Client: The target is a bacterial YcfA family protein: MSEDRFMRGNEFIKKIQKLAKKRGISETVNSSRGKGSHVTLYFGERLTIVRNPKDELKTGTLKAMLSQLGITQNDLNDV

The starting nanobody, numbered sequentially along the chain, is: QVQLQESGGGLVQPGGSLRLSCAASGDIFRFLETGWYRQAPGHQRELVAVKLGDVVIDYTESVKGRFTISRDNARKMVYLQMNSLKPEDTAVYYCNAIILIPRGGRPDPDDYWGQGTQVTVSS

Backbone model:
Amino acid sequence: MSEDRFMRGNEFIKKIQKLAKKRGISETVNSSRGKGSHVTLYFGERLTIVRNPKDELKTGTLKAMLSQLGITQNDLNDV
Amino acid sequence: QVQLQESGGGLVQPGGSLRLSCAASGDIFRFLETGWYRQAPGHQRELVAVKLGDVVIDYTESVKGRFTISRDNARKMVYLQMNSLKPEDTAVYYCNAIILIPRGGRPDPDDYWGQGTQVTVSS
């Protein structure tokens, strides 16, 4: 009975929200206009896409999302 | 106002190659995600390849090693190089992109689809 060890999209969103609060910068989450195709996560002047918040993020996807937001894995680990 | 238009489809023999192009028109700030999907008669549309930013995220298993997704941001082009084509690759291929467009205030990404281009692999 092991816990899920990989971060899911919604967990990523929550960590970014905490990081934004820690840094005192704006953060918002918008659904796409076409409903259900993606979620847009704004972090200051940057943004990234979360396609399926319930799914686990592959390592490559997580790296790309962090790069788009201008943050590192260490930034994410500290929240 | 933003439109995607595919080209490069056609009839090709098994083992052949095709290069699909997808031209984006309109006022575009940048591509956030790009992909290719395909639909054969009687089947659901399926993912072929997807690229988030500069990182290739996934290829469907049946095309790995044979197909390559790429993008030219300056020319607003997305490509799919298809090598070693097989009859089971026969389908309409659709370009998909999440595109950041200029707006007053905050840029707002939206989801766009092309009209499709037919690829037929037949001996």

Consultant: All structures and outcomes here are computed predictions of binding, not measurements.

Client: The first trial is G53S+I57V+P109L. The binder's Gly53 grazes target Gln68, Ile57 rests on target Thr61, and Pro109 lies against target Thr40 and Leu47. What happens?

Consultant: The combination is predicted to be harmful. No reliable binding pose emerges, so the new contacts are unknown and no single mutation can be blamed. The starting sequence remains the working design.

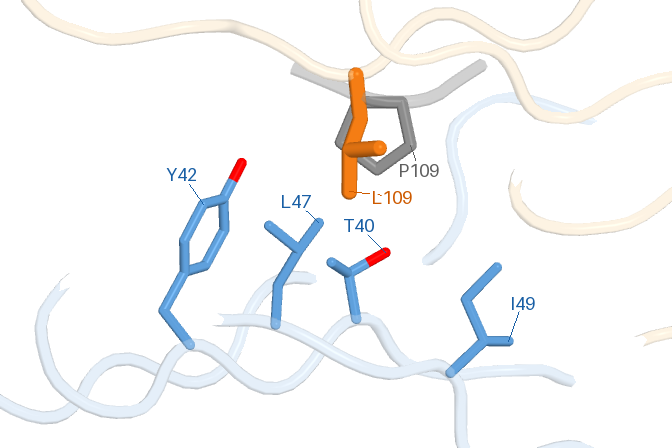
P109L near target Thr40, Tyr42 and Leu47, with the old side chain gray, the new one orange and target residues blue. Only one of the repeated predictions is pictured each time, with dashes for its possible hydrogen bonds; the text counts only contacts that most of the models share.

Client: What about R103Q+R106W+D110Y in CDR3? Arg103 has no lasting contact, Arg106 hydrogen-bonds to target Thr28 and leans on target Tyr42, and Asp110 pairs with target Arg33.

Consultant: These are predicted to be harmless, but bring no gain and are not kept. Binder Trp106 packs against and hydrogen-bonds to target Tyr42, while Gln103 and Tyr110 find no steady partner. The lost salt bridge may be dispensable, or offset by the tryptophan.

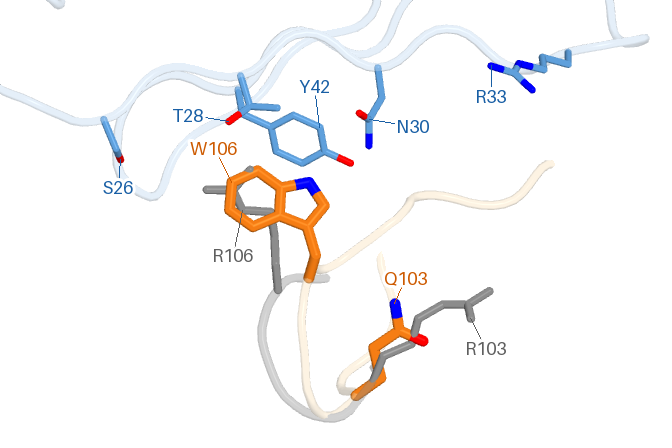
R106W and R103Q near target Thr28, Arg33 and Tyr42.

Client: And I98D? The binder's Ile98 sits against target His38 and Ile49.

Consultant: That is predicted to be harmful, leaving no dependable pose. A charged carboxylate probably pays too much to shed its water against this largely nonpolar patch.

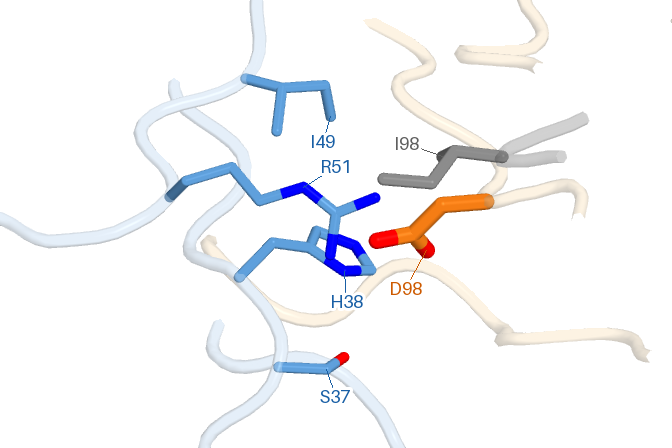
I98D laid onto the earlier design's pose, near target His38, Ile49 and Arg51.

Client: Next is L32G+G53T. Leu32 in CDR1 covers target Leu47, and Gly53 in CDR2 just reaches target Gln68.

Consultant: The pair is predicted to be harmful, with no convincing placement of the binder. Removing a hydrophobic side chain or crowding the glycine's position could each be responsible.

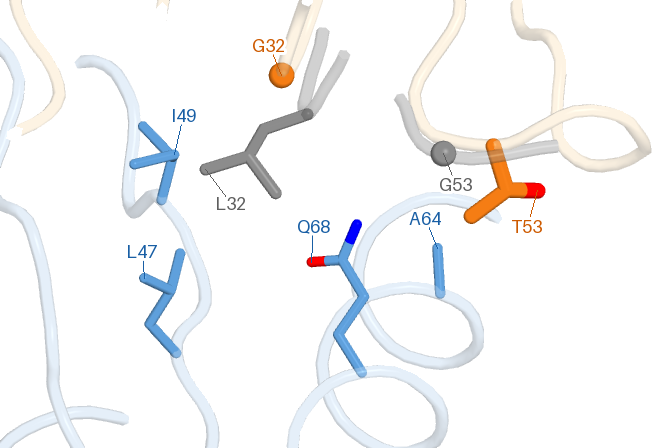
L32G and G53T near target Leu47, Ile49 and Gln68.

Client: How does D111E fare? The binder's Asp111 only brushes target His38.

Consultant: It is predicted to be helpful and enters the working design. Glu111 forms a salt bridge with target Arg51. The charge is unchanged, so the extra methylene probably supplies the reach that aspartate lacks.

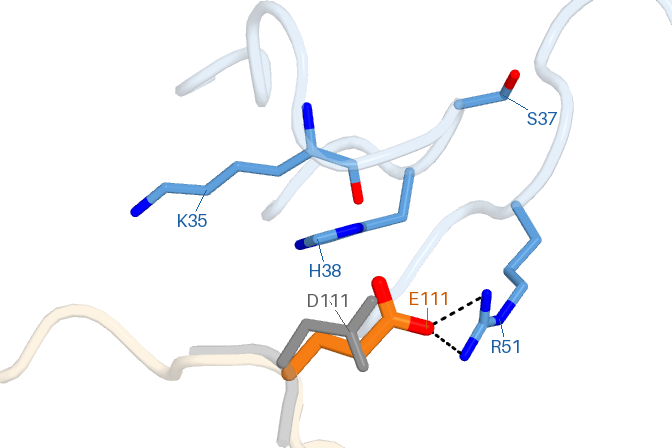
D111E near target His38 and Arg51.

Client: Then P109H, replacing the proline that lies on target Thr40 and Leu47?

Consultant: The prediction is that it is harmful. His109 hydrogen-bonds to target Thr40 and Tyr42 but leaves Leu47. Two backbone hydrogen bonds of the working design also go, from binder Leu32 to target Gln68 and from binder Pro107 to target Tyr42. The larger ring may shift the binder, costing more than its new bonds return.

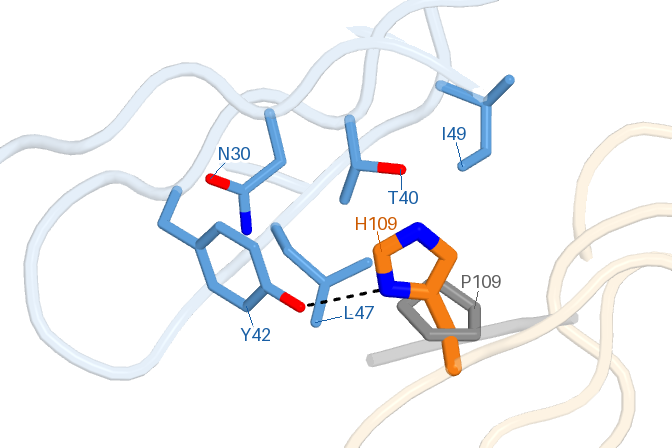
P109H near target Thr40, Tyr42 and Leu47.

Client: What of V55F? Val55 in CDR2 touches Ala64 on a target helix.

Consultant: This mutation is predicted to be harmful. Phe55 still packs only on target Ala64, and binder Leu32 loses its backbone bond to target Gln68. In this setting the added bulk seems to disturb the fit without finding more surface.

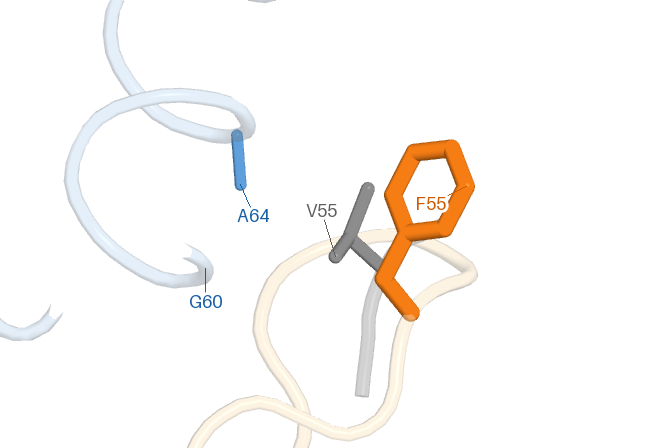
V55F near target Gly60 and Ala64.

Client: Consider I57F+L100N+R106K. The binder's Ile57 contacts target Thr61, Leu100 contacts target Leu47, and Arg106 engages target Thr28 and Tyr42.

Consultant: Together they are predicted to be very harmful, and no trustworthy pose remains. A bulky ring, a polar group beside a leucine and the loss of arginine's flat guanidinium are all plausible causes, which this trial cannot separate.

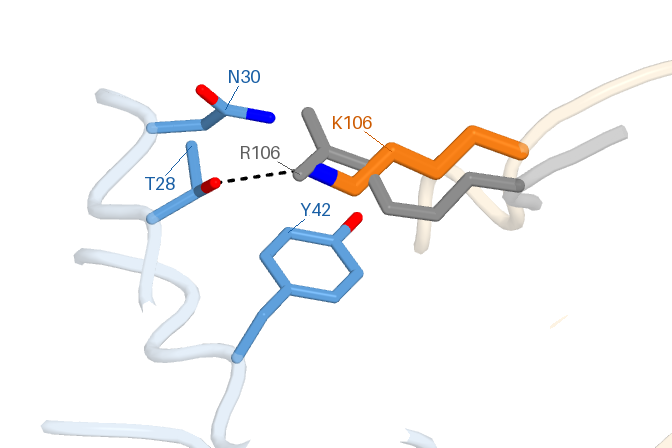
R106K near target Thr28, Asn30 and Tyr42.

Client: And G53E+R106N, changing the glycine beside target Gln68 and that same arginine on target Thr28 and Tyr42?

Consultant: Both together are predicted to be harmful. Glu53 hydrogen-bonds to target Gln68, but binder Leu32 loses its own bond to that residue. The shorter Asn106 lets go of target Thr28 and hardly reaches Tyr42. Either loss could outweigh the new contacts.

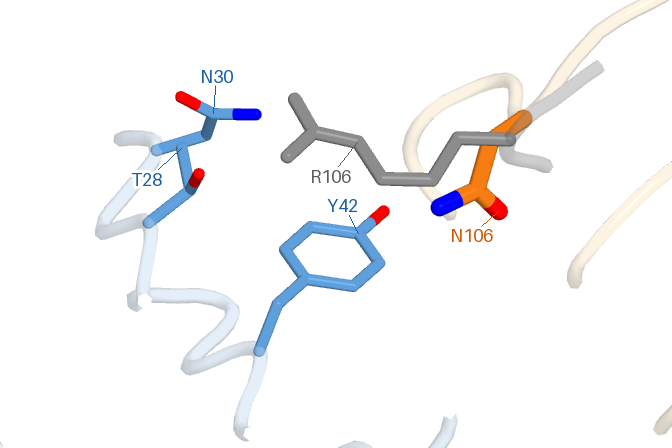
R106N near target Thr28, Asn30 and Tyr42.

Client: What does G53N do alone, given that the binder's glycine scarcely meets target Gln68?

Consultant: It is predicted to be severely harmful. Asn53 only skims target Ala64 and Gln68. Despite some gains elsewhere, binder Leu32 and Leu52 lose their hold on Gln68, and binder Val55 comes off Ala64. Glycine probably lets CDR2 nestle against the helix, through its small size or its backbone freedom.

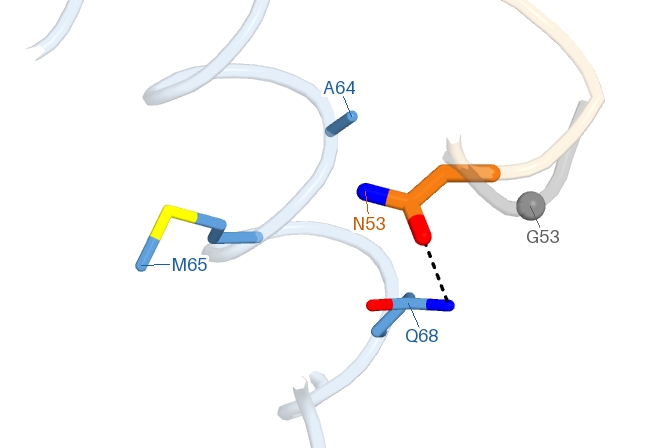
G53N near target Ala64, Met65 and Gln68.

Client: Now R30F+V55F. The binder's Arg30 lightly touches target Leu47, and Val55 rests on target Ala64.

Consultant: This pair is predicted to be helpful, and both join the working design. Phe55 now spreads across target Lys63, Ala64 and Ser67, while Phe30 still only grazes Leu47. Binder Asp108 also gains a hydrogen bond to target Asn30. Since V55F alone is unfavorable, R30F seems to tip the balance, perhaps by altering how the loops settle; its own slight contact does not explain the gain.

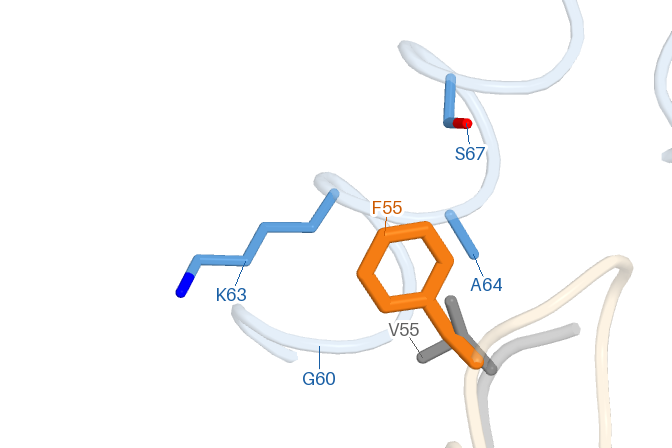
V55F near target Lys63, Ala64 and Ser67.

Client: What about L52F+D108A+P109G? Binder Leu52 packs on target Ile49, Ala64 and Gln68, Asp108 hydrogen-bonds to target Asn30 and Tyr42, and Pro109 covers target Thr40 and Leu47.

Consultant: The set is predicted to be harmful. Phe52 adds target Met65, and Gly109 makes backbone bonds to target His38 and Thr40. However, Ala108 cannot keep the aspartate's hydrogen bonds, binder Leu32 loses its bond to target Gln68, and binder Phe55 leaves target Lys63. Crowding at the helix or a looser CDR3 might be the cost.

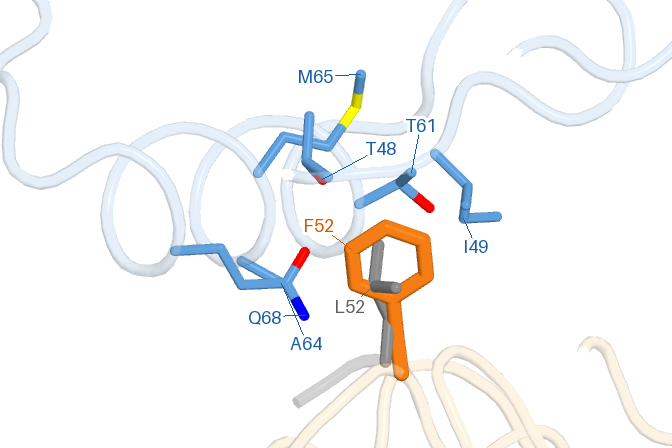
L52F near target Ile49, Ala64, Met65 and Gln68.

Client: Next comes L32G+L52G+G53E. Between them, the two binder leucines engage target Leu47, Ile49, Ala64 and Gln68, and Gly53 borders Gln68.

Consultant: Those are predicted to be strongly harmful. Gly52 has no steady contact, and Gly32 and Glu53 merely brush target Gln68. Binder Phe31 takes up contact with target Leu47 and Ile49, but packing weakens elsewhere. Stripping both leucines probably hollows out the hydrophobic center, though Glu53 may share the blame.

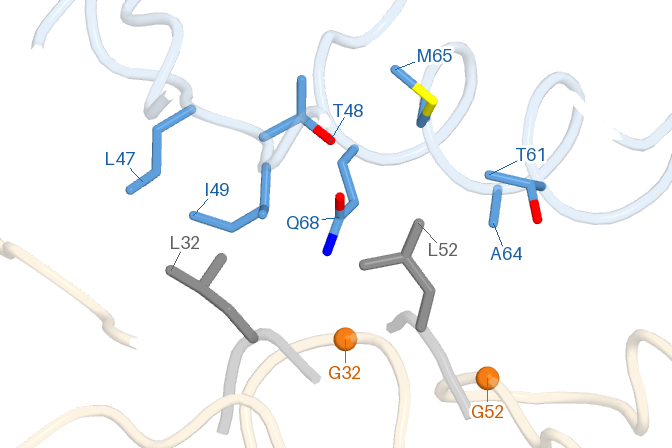
L52G and L32G near target Leu47, Ile49, Ala64 and Gln68.

Client: And I98W+E111Y? The binder's Ile98 lies on target His38 and Ile49, and Glu111 pairs with target Arg51.

Consultant: This combination is predicted to be harmful. Trp98 keeps the same partners, but Tyr111 makes no lasting contact and binder Leu52 slips off target Ile49. The missing salt bridge is a likely cause, and the tryptophan's bulk may contribute.

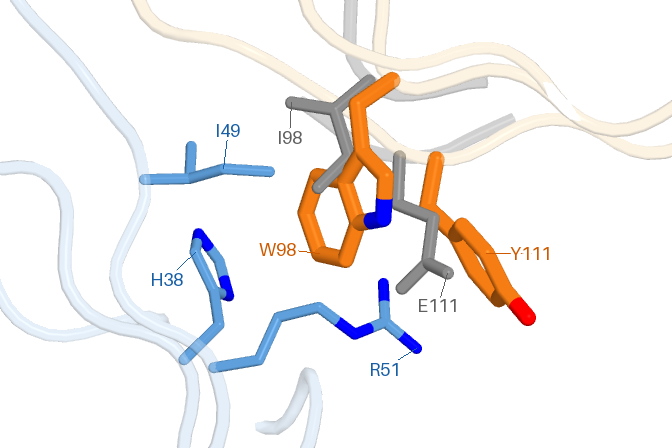
I98W and E111Y near target His38, Ile49 and Arg51.

Client: How about I98T+P107V? That changes the same isoleucine, along with the binder proline whose backbone bonds to target Tyr42.

Consultant: They are predicted to be highly harmful. Val107 preserves the backbone bond, but Thr98 holds only target Ile49, and binder Glu111 loses its bridge to target Arg51. A smaller, more polar residue at 98 may support this region poorly, although the valine's effect is not isolated.

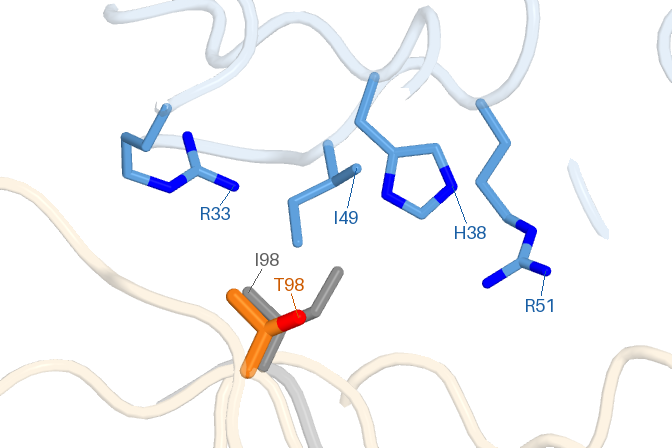
I98T near target His38, Ile49 and Arg51.

Client: Then there is L100A+P107R+P109A. Binder Leu100 touches target Leu47, Pro107 bonds through its backbone to target Tyr42, and Pro109 sits on target Thr40 and Leu47.

Consultant: All three together are predicted to be helpful and pass into the working design. Ala100 has no steady contact, Arg107 retains the backbone bond, and Ala109 stays on target Thr40 while adding a backbone bond to target His38. Replacing proline frees a backbone NH, which may help CDR3 lie along the target's strand. Still, Gly109 makes a similar bond in an unfavorable variant, so the credit belongs to the group.

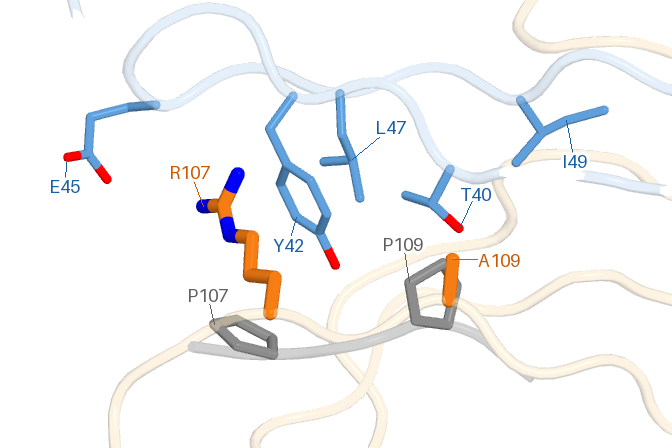
P109A and P107R near target Thr40, Tyr42 and Leu47.

Client: What follows from G53K+R103Y? Binder Gly53 is beside target Gln68, and binder Arg103 now lies against target Arg33, a like charge.

Consultant: The pair is predicted to be very harmful. Lys53 hydrogen-bonds to target Ser67 and packs on Ser67 and Gln68, while Tyr103 hardly meets target Arg33. These contacts do not explain so large a drop, though it agrees with the other replacements of Gly53.

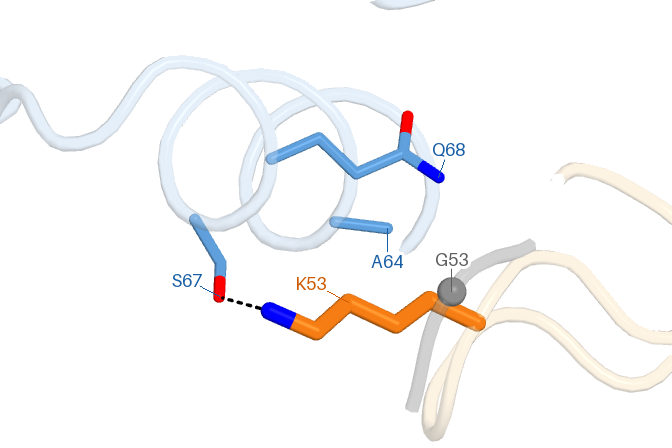
G53K near target Ala64, Ser67 and Gln68.

Client: And E111D, shortening the binder glutamate that pairs with target Arg51?

Consultant: Going back is predicted to be harmful. Asp111 only grazes target His38 and Arg51, and binder Arg106 loses its bond to target Thr28 and its packing on Tyr42. This supports the idea that the acid needs glutamate's length.

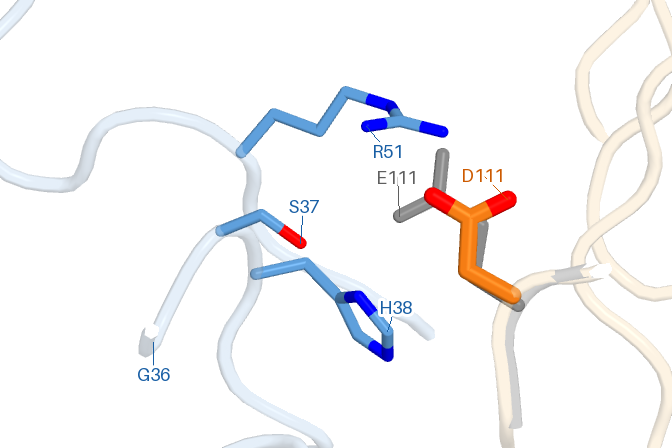
E111D near target His38 and Arg51.

Client: What about L32I? The binder's Leu32 packs on target Leu47 and makes a backbone bond to target Gln68.

Consultant: It is predicted to be harmless, with no real gain, so leucine stays. Ile32 keeps both contacts and adds target Ile49, while binder Arg103 and Arg106 each lose an interaction. A similarly sized hydrophobic residue apparently serves about as well.

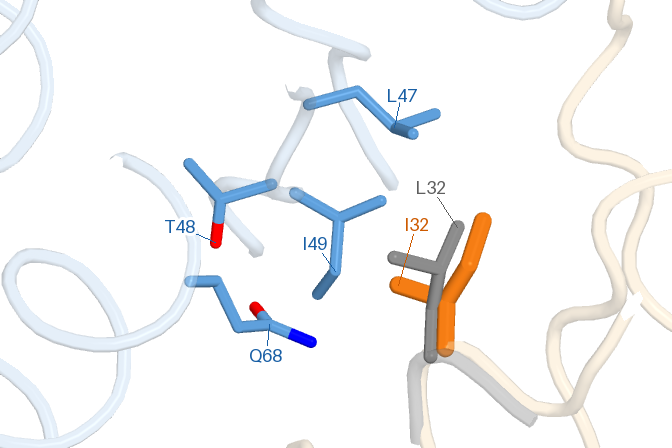
L32I near target Leu47, Ile49 and Gln68.

Client: Which design is best overall?

Consultant: The one carrying R30F+V55F+L100A+P107R+P109A+D111E, which has a confidently modelled interface and is predicted to bind far better than the start: QVQLQESGGGLVQPGGSLRLSCAASGDIFFFLETGWYRQAPGHQRELVAVKLGDFVIDYTESVKGRFTISRDNARKMVYLQMNSLKPEDTAVYYCNAIIAIPRGGRRDADEYWGQGTQVTVSS

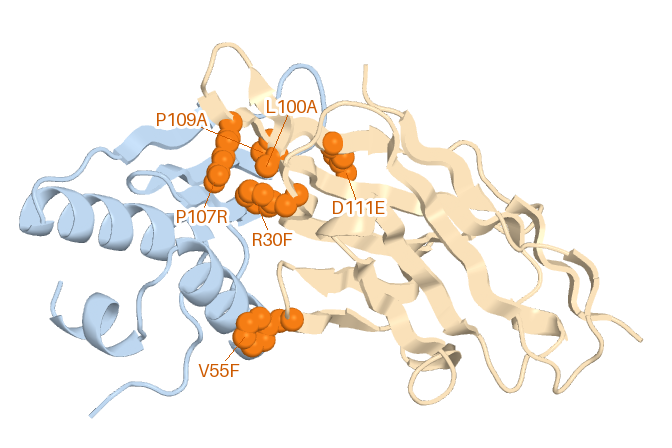
The final complex, with the target pale blue, the binder pale orange and side chains that differ from the start as orange spheres.

Client: So what does this target want from a binder?

Consultant: The predictions favor a hydrophobic center over target Leu47, Ile49, His38 and Ala64, supplied by leucine or isoleucine at binder position 32, leucine at 52 and isoleucine at 98. Along the target helix, they favor glycine at binder 53, and phenylalanine at 55 when accompanied by phenylalanine at 30.

Target Arg51 is best met by a long acid, binder Glu111, alongside binder Glu33 and Asn96. Binder Ile57 on target Thr61 and binder Asp58 paired with target Lys58 also persist, though neither is tested alone. In CDR3, the favored arrangement has backbone bonds from Arg107 and Ala109 to target Tyr42 and His38, together with a small Ala100 and a large, flat-ended side chain at 106 against target Tyr42.

The predictions argue against any tested side chain at binder 53, charged or polar residues at 98, histidine at 109, a shorter or neutral residue at 111, and stripping the central leucines. They also caution against adding a contact at the expense of existing ones, especially the backbone bond from binder 32 to target Gln68.